# Reading an antibody interface with Vsr

One arginine stands out on a helix of Vsr, a DNA mismatch repair protein from Actinomycetes: both chains of our starting antibody Fv reach it. Every structure here is a model, and every effect on binding is computed, not measured.

Target: MQANRSRDTKPELALRRAVHARGLRYRVATRPLPALRRTADLVFPRQKVAVFLDGCFWHGCPEHHTKAARNSEYWKAKVRRNRERDVDTTERLTGEGWVVIRFWEHEDPLAAALIVERAVKDRNASR

Starting binder: VH: QVQLVQSGSEVKKPGASVKVSCKASGYINPNDLISWVRQAPGQGLEWMGWIKPYNGDTKYGNNLQGRVTVTTDTSTATAYMEVRSLTSDDTAVYYCARSNMVNGVIIGFVWGQGTLVTVSS VL: DVVMTQSPLSLPVTLGQPASISCRSSQSLVNDDGIYLLNWFQQRPGQSPRRLIYKASSRASGVPDRFSGSGSGTTFTLKISRVEAEDVGIYYCMQDLQLPLTFGQGTKVEIK

Predicted structure:
């Protein structure tokens, strides 16, 4: 049995540092909607921006998933449930006026931070 | 709330080109797709293609292959669709639509107001 | 290409009564996650389309609960439990399982 860490992973810390370096302030590991038991990796409550960093293995990354989709019904079922939950989370947040941004853990944290900065600044301008 | 504002109606002669713009108010999400769909008078909807504004990736429908180009200008959050070598059969309302894709599921599908392009001699 | 076939193409309805529109695809619309990728759009006269249903049965944000979608495999249904005057327009199904995205022919709903 393998225990997964739920926060402060190396990709999470890299993303947080990159976003912080751009002068942005955020909350970590927070529910964007208090009544919804779904936690985003970064949350900008005033701007209503939620950022998710998806693990490649359990969330079905296209680069690492397409060849791994064989023969293990347990693994397929768990990945499918995670993928369904990711869709549901994005649906619910978007329906409440949130901007939802999703990255894979393998993506460059500097590039990701630029996207986050743009989204936050655009939300500030439209307020 | 994100909205899409399209350029105004156009009248073109056969053989000309038309370029329709679609500006998204607010922000660009890396998971966004901008689709183009047309509707000839009294007819149904036909998907023409899409672009991923973040990286420029495009896909096109089969019916206008080679005559349609979809592009973006990232600095202005604007997508463009150009149809070349127009004929009267290209007379239609052209819509852009913004969607967000997560795990192969299209979430959010918001349409622009449409742009009437009339092709007549 | 996935061919989408709607029936009926014209549907006169009575206010306050239920209405039902069928959509059939030339192949199953299930993806690898077990989700049926079928949408329903409404186009009121003179307006842009809006999405009512996605994933075969999920209502889009802001869509009244009198609209429901159902179906699996190749056969899908949009139901309006109690038709209102504002429901007049043309309804389209669309598959988003594979490219090109393809629409049904449309069903014109009008009050008789």
């Amino acid at each position: 049995m393998q225990a997964n860490r739920s926060r402060d992973t190396k990709p999470e810390l890299a993303l947080r540092r990159a976003v912080h370096a751009r002068g942005l302030r955020y909350r970590v590991a927070t529910r964007p909607l208090p009544a919804l038991r779904r936690t985003a990796d970064l949350v900008f409550p005033r701007q209503k921006v939620a950022v998710f960093l998806d693990g490649c293995f359990w969330h079905g990354c296209p680069e690492h998933h397409t060849k791994a989709a064989r023969n293990s019904e347990y693994w397929k079922a768990k990945v499918r449930r995670n993928r369904e939950r990711d869709v549901d989370t994005t649906e619910r947040l978007t329906g409440e006026g949130w901007v939802v941004i999703r990255f894979w853990e393998h993506e460059d944290p500097l590039a990701a931070a630029l996207i986050v900065e743009r989204a936050v600044k655009d939300r500030n301008a439209s307020r | 709330q994100v909205q899409l504002v399209q350029s105004g109606s156009e009248v073109k002669k056969p053989g000309a080109s038309v370029k329709v713009s679609c500006k998204a108010s607010g922000y660009i999400n890396p998971n966004d797709l901008i689709s183009w769909v047309r509707q000839a008078p009294g007819q149904g909807l036909e998907w023409m293609g899409w672009i991923k504004p973040y990286n420029g990736d495009t896909k096109y429908g089969n019916n206008l292959q080679g005559r349609v180009t979809v592009t973006t200008d990232t600095s202005t959050a604007t997508a463009y669709m150009e149809v070349r070598s127009l004929t009267s059969d290209d007379t239609a309302v052209y819509y852009c639509a913004r969607s967000n894709m997560v795990n192969g599921v299209i979430i959010g599908f918001v349409w622009g107001q449409g742009t009437l392009v009339t092709v007549s001699s | 290409d996935v061919v989408m076939t709607q029936s009926p193409l014209s549907l006169p309805v009575t206010l306050g009564q239920p209405a039902s529109i069928s959509c059939r695809s030339s192949q199953s619309l299930v993806n690898d996650d077990g989700i049926y990728l079928l949408n329903w759009f409404q186009q009121r006269p003179g307006q842009s389309p809006r999405r009512l249903i996605y994933k075969a049965s999920s209502r889009a944000s802001g869509v009244p609960d009198r609209f429901s979608g159902s179906g699996s495999g190749t056969t899908f249904t949009l139901k309006i439990s109690r038709v209102e005057a504002e429901d007049v327009g043309i309804y389209y199904c669309m598959q988003d399982l594979q490219l090109p995205l393809t629409f049904g022919q449309g069903t014109k709903v009008e009050i008789k």

That arginine is R83. Target residues carry no prefix, while H: and L: mark the binder's heavy and light chains, each numbered sequentially. The baseline is the best design so far.

## 1. H:31, L:33 and L:34

Problem: H:N31 grazes R102, L:D33 salt-bridges R83, and L:G34 grazes R80. Do N to W at position H:31, D to Y at L:33 and G to Y at L:34 leave predicted affinity intact?

Solution: No, predicted affinity drops sharply. The mutant cannot be placed reliably. Three added rings and a lost charge may be too much, but we cannot separate their effects.

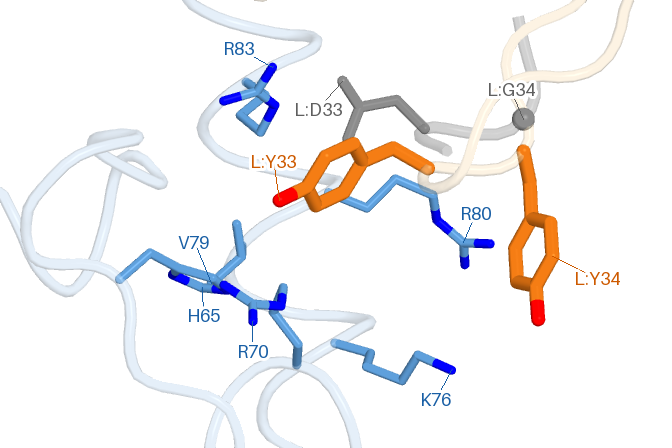
Tyrosines at L:33 and L:34 near R80 and R83, with old side chains gray, new ones orange and target residues blue. In every panel, a dashed line is a polar contact in that particular model; a bond that most other predictions lack is treated as absent in the text.

## 2. H:27, H:100 and H:103

Problem: H:Y27 rests on V99, A119 and D122, H:N100 brushes T90, and H:N103 hydrogen-bonds R83. Is weaker binding predicted for Y to I at position H:27, N to Q at H:100 and N to P at H:103?

Solution: Yes, much weaker binding is predicted. No trustworthy pose emerges. Proline lacks a backbone NH and may distort CDR-H3, while isoleucine offers less surface than tyrosine.

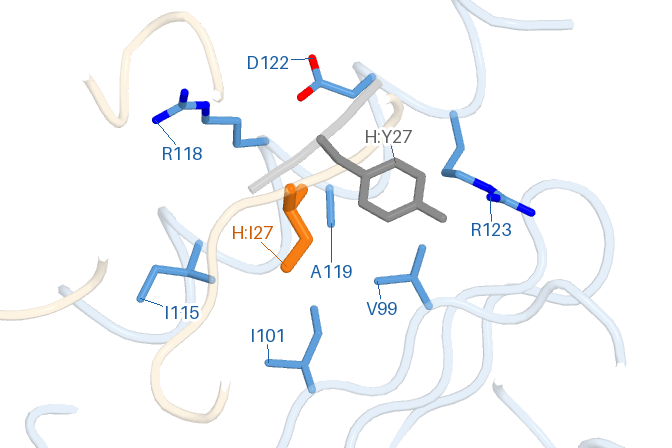
Y to I at H:27, near V99, A119 and D122.

## 3. H:31 and H:103

Problem: H:N31 skims R102, and H:N103 holds R83. Would N to E at position H:31 and N to F at H:103 improve the binder?

Solution: Probably not; it looks worse in the model. The glutamate finds no steady partner. The phenylalanine meets R83, D86 and W104 but forfeits the hydrogen bonds. Either substitution could be responsible.

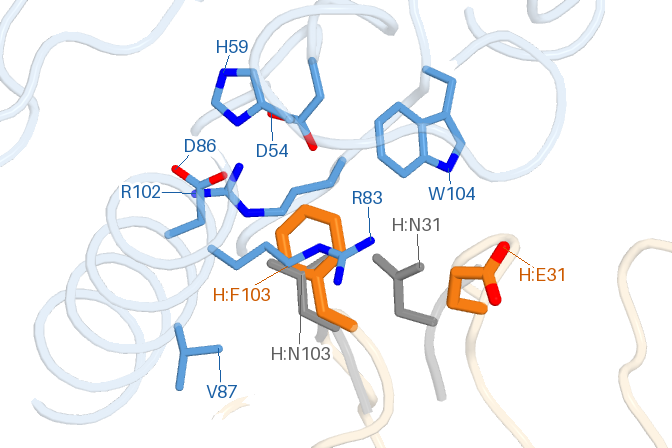
N to E at H:31 and N to F at H:103, with R83, D86, R102 and W104.

## 4. H:29 and H:31

Problem: In CDR-H1, H:N29 hydrogen-bonds the backbone of V100, and H:N31 just reaches R102. Do N to T at position H:29 and N to Q at H:31 preserve predicted affinity?

Solution: Predicted affinity actually increases, and both enter the baseline. Threonine gives up the V100 bond, but glutamine bonds to the backbone of R102, plausibly through its longer reach. Elsewhere, L:R51 gains a salt bridge to E91 and L:K55 one to E84. Credit belongs to the pair.

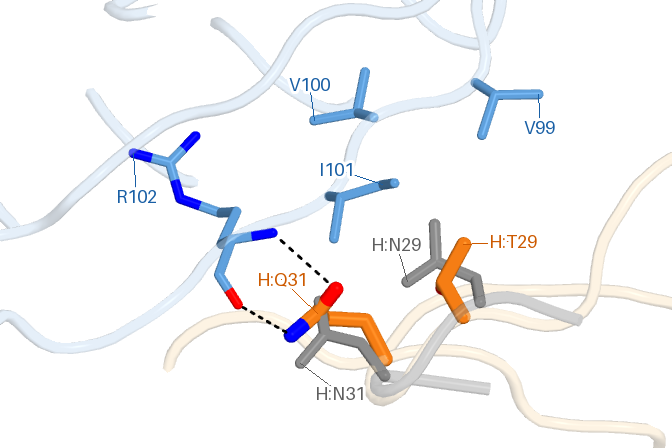
N to T at H:29 and N to Q at H:31, beside V99 through R102.

## 5. L:35

Problem: L:I35, in CDR-L1, lies against E84. Would we expect I to M at position L:35 to weaken binding?

Solution: No, we would expect better binding, so methionine stays. It still touches E84, while H:N103 adds a hydrogen bond to R83 and L:K55 gains V87 and a salt bridge to D88. Perhaps the flexible, unbranched side chain lets its neighbours settle.

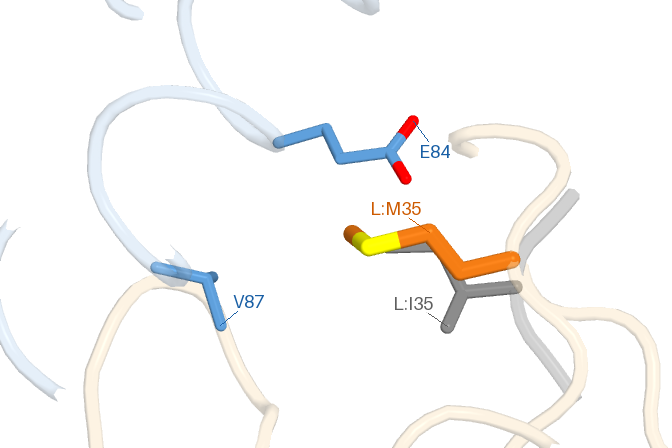
I to M at L:35, with E84 and V87.

## 6. H:33

Problem: H:L33 has no steady target contact. Would L to I at position H:33 help?

Solution: Probably not; predicted binding looks unchanged. Isoleucine is similar in size and chemistry and also stays clear of the target.

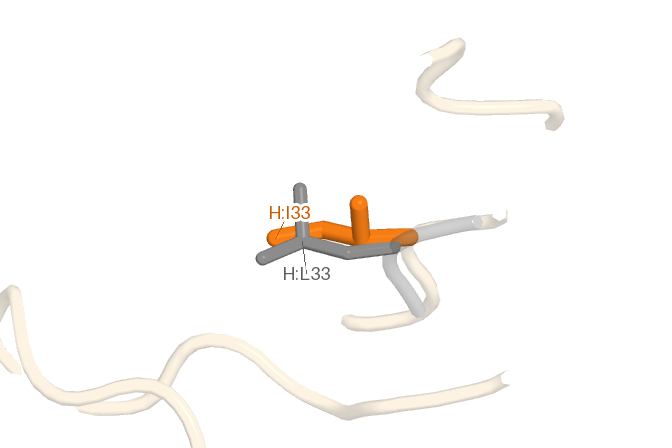
L to I at H:33, with no target residue close enough to draw.

## 7. L:60

Problem: L:A60, in CDR-L2, grazes E91. Does A to V at position L:60 leave computed affinity intact?

Solution: Yes, predicted affinity holds. Valine also only skims E91, so its extra bulk apparently buys nothing.

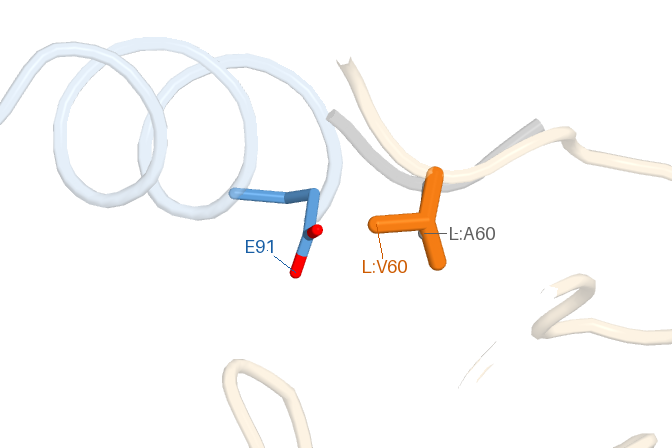
A to V at L:60, beside E91.

## 8. H:103 and H:107

Problem: In CDR-H3, H:N103 bonds to R83, and H:I107 covers T90 and E91. Is weaker binding expected from N to F at position H:103 and I to V at H:107?

Solution: No, comparable binding is expected, and the baseline stands. Valine keeps both contacts. The ring nestles among H59, R83, D86 and W104, perhaps repaying the lost hydrogen bonds. Phenylalanine is thus tolerable here, unlike the combination in mutant 3.

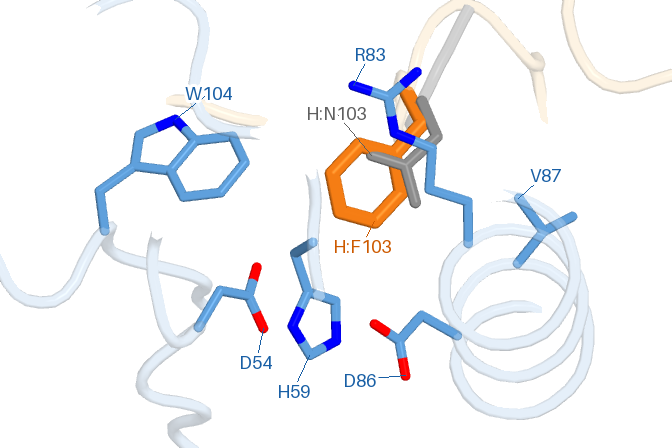
N to F at H:103, among H59, R83, D86 and W104.

## 9. H:30, L:33 and L:60

Problem: H:P30 sits on I115, L:D33 pairs with R83, and L:A60 brushes E91. Would P to M at position H:30, D to Q at L:33 and A to N at L:60 improve matters?

Solution: Probably not; the prediction is far worse. L:N60 hydrogen-bonds E91, but L:Q33 trades the salt bridge for a hydrogen bond, and both H:M30 and H:Y54 are off I115. Lost charge pairing and hydrophobic contact may outweigh the gain.

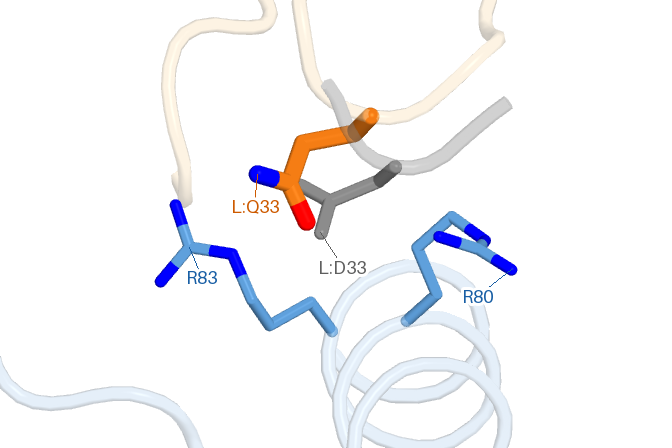
D to Q at L:33, with R80 and R83.

## 10. H:31 and L:60

Problem: H:Q31 bonds to the backbone of R102, and L:A60 skims E91. Does modelled affinity survive Q to N at position H:31 and A to L at L:60?

Solution: Yes, predicted affinity is intact, and the baseline stays. Asparagine loses R102 while leucine leans on E91. Either the changes offset each other or the glutamine's bond matters less than it appears.

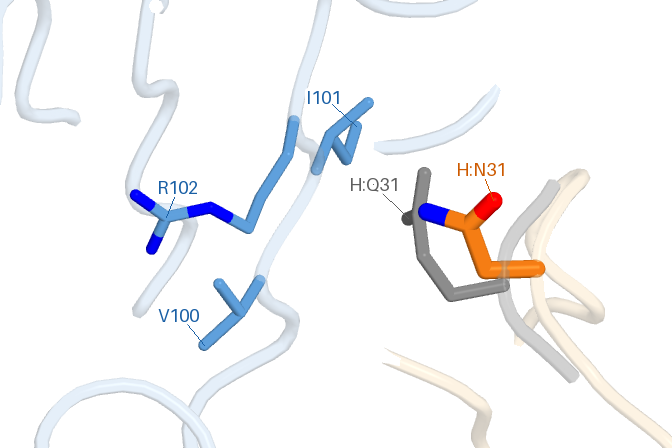
Q to N at H:31, near V100, I101 and R102.

## 11. L:30

Problem: L:V30 makes no lasting target contact. Would we expect V to L at position L:30 to weaken binding?

Solution: No, we expect similar binding. Leucine does not engage the target either, which probably explains the indifference.

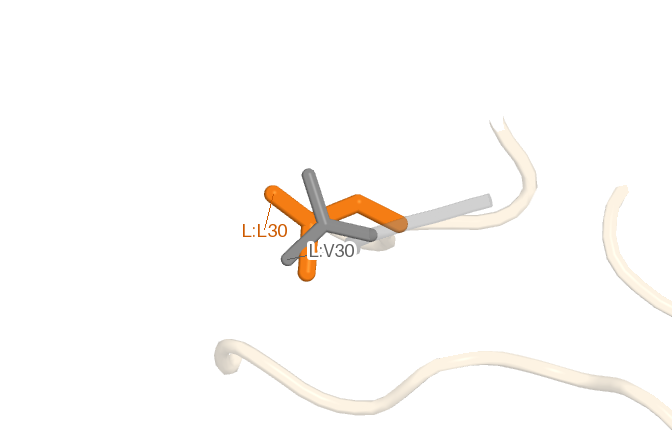
V to L at L:30, with no target residue within drawing range.

## 12. H:27, L:33 and L:35

Problem: H:Y27 covers V99, A119 and D122, L:D33 pairs with R83, and L:M35 touches E84. Would Y to R at position H:27, D to Y at L:33 and M to D at L:35 make a better binder?

Solution: Probably not; it looks far worse in the model. Arginine meets D122 and R123 but abandons V99 and A119. Tyrosine touches R83 without a salt bridge, and aspartate leaves E84, possibly repelled by its like charge. All three may contribute.

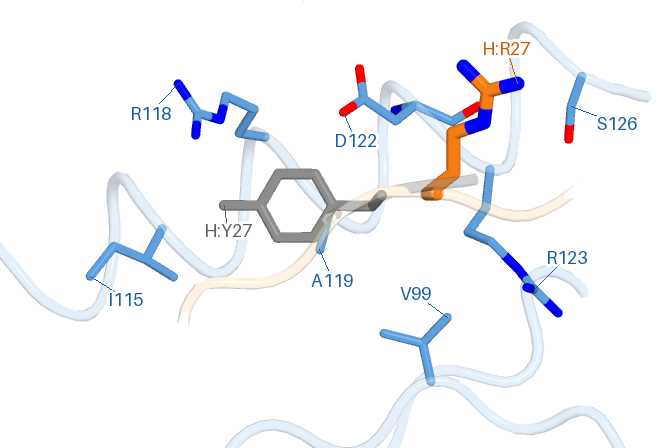
Y to R at H:27, near V99, A119, D122 and R123.

## 13. H:32, H:107 and L:30

Problem: H:D32 and L:V30 lack steady contacts, and H:I107 lies over T90 and E91. Do D to L at position H:32, I to V at H:107 and V to L at L:30 preserve predicted affinity?

Solution: Predicted affinity actually rises, and all three join the baseline. Their own contacts are unchanged, but H:P30 gains F103 and H:N100 settles against T90. The H:107 and L:30 substitutions appeared in neutral mutants earlier, so H:L32 may be reshaping CDR-H1, though no mutant isolates it.

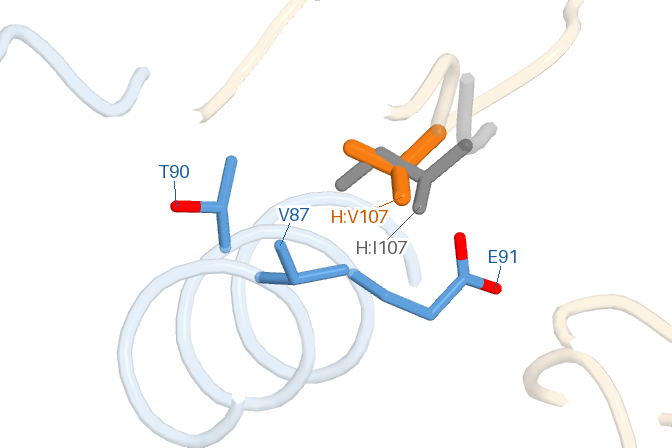
I to V at H:107, with V87, T90 and E91.

## 14. H:27, H:30 and H:31

Problem: H:Y27 rests on V99, A119 and D122, H:P30 on F103 and I115, and H:Q31 on R102. Is weaker binding predicted for Y to R at position H:27, P to V at H:30 and Q to E at H:31?

Solution: Yes, far weaker binding is predicted. Arginine retains only D122, and the other two lose steady contact. CDR-H1 seems to lose most of its grip on the strand and neighbouring helix.

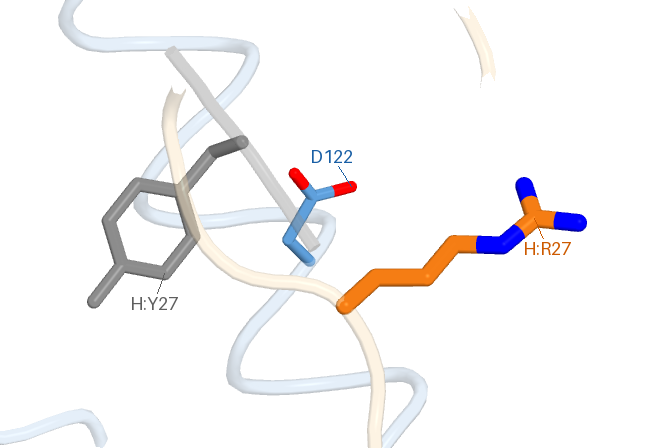
Y to R at H:27 beside D122, with the old binder laid onto the new pose.

## 15. H:33 and H:103

Problem: H:L33 stays off the target, and H:N103 bonds to R83. Would L to I at position H:33 and N to H at H:103 help?

Solution: Probably not; predicted binding looks unchanged. Isoleucine remains uninvolved. Histidine touches R83, D86 and W104 and hydrogen-bonds D86, apparently an even exchange.

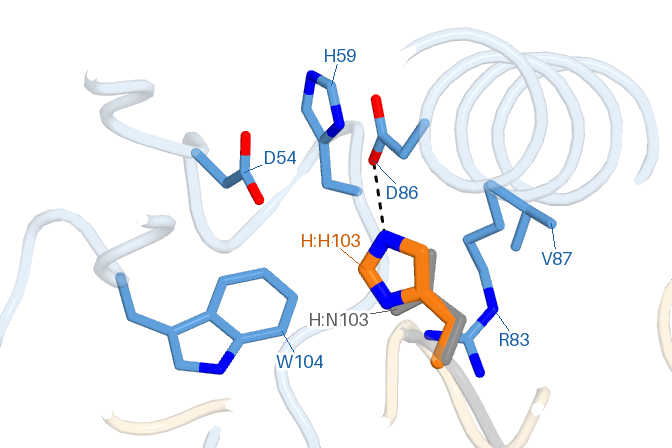
N to H at H:103, with R83, D86 and W104.

## 16. L:60

Problem: L:A60 lightly touches E91. Does A to G at position L:60 leave predicted affinity intact?

Solution: Yes, the computed affinity is intact. Glycine still grazes E91, suggesting that the methyl group contributes little.

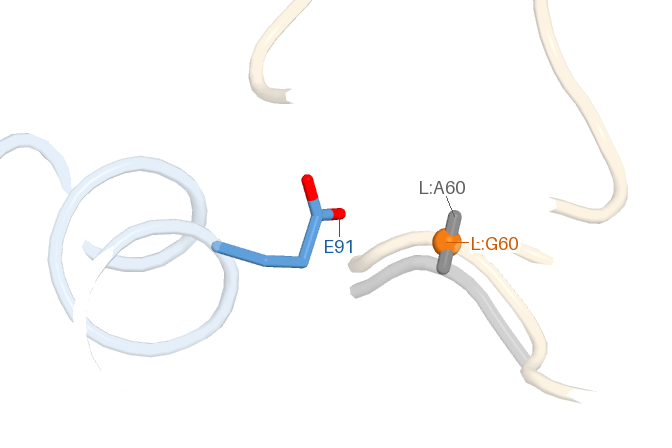
A to G at L:60, beside E91.

## What the target wants

The best design is mutant 13, which includes the substitutions of mutants 4 and 5 and is predicted to bind far better than the start.

Final binder: VH: QVQLVQSGSEVKKPGASVKVSCKASGYITPQLLISWVRQAPGQGLEWMGWIKPYNGDTKYGNNLQGRVTVTTDTSTATAYMEVRSLTSDDTAVYYCARSNMVNGVIVGFVWGQGTLVTVSS VL: DVVMTQSPLSLPVTLGQPASISCRSSQSLLNDDGMYLLNWFQQRPGQSPRRLIYKASSRASGVPDRFSGSGSGTTFTLKISRVEAEDVGIYYCMQDLQLPLTFGQGTKVEIK

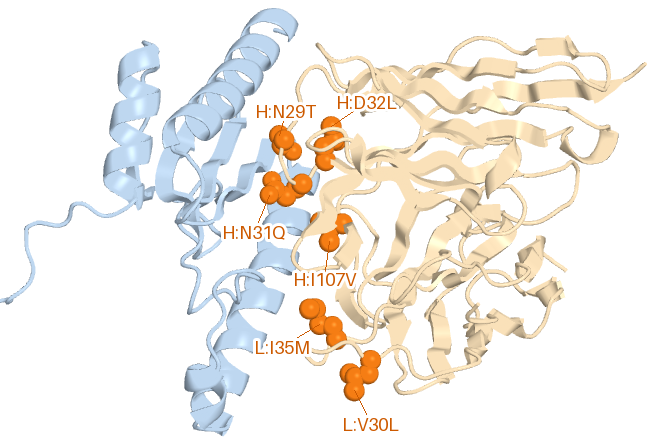
The final complex, with the target pale blue, the binder pale orange and side chains that differ from the start as orange spheres.

The predictions favor complementary charges along the helix bearing R83: L:D33 for that arginine, L:K55 for E84 and D88, and L:R51 for E91. Flexible methionine suits L:35. Valines at H:102, H:105 and H:107 cover the stretch around V87 and T90, while H:103 accepts asparagine or, in some combinations, histidine or phenylalanine.

On the adjoining surface, the models favor an aromatic H:Y27 over V99 and A119 and a compact H:P30 against F103 and I115. Threonine at H:29 and neutral glutamine at H:31 suit the strand, with leucine at H:32 possibly helping indirectly.

Modest swaps at H:33, L:30 or L:60 offer little alone. Avoid replacing H:Y27, H:P30 or L:D33, and be wary of acids at H:31 or L:35 and proline at H:103. Every such mutant is predicted to bind worse, although each carries other substitutions that may share the blame.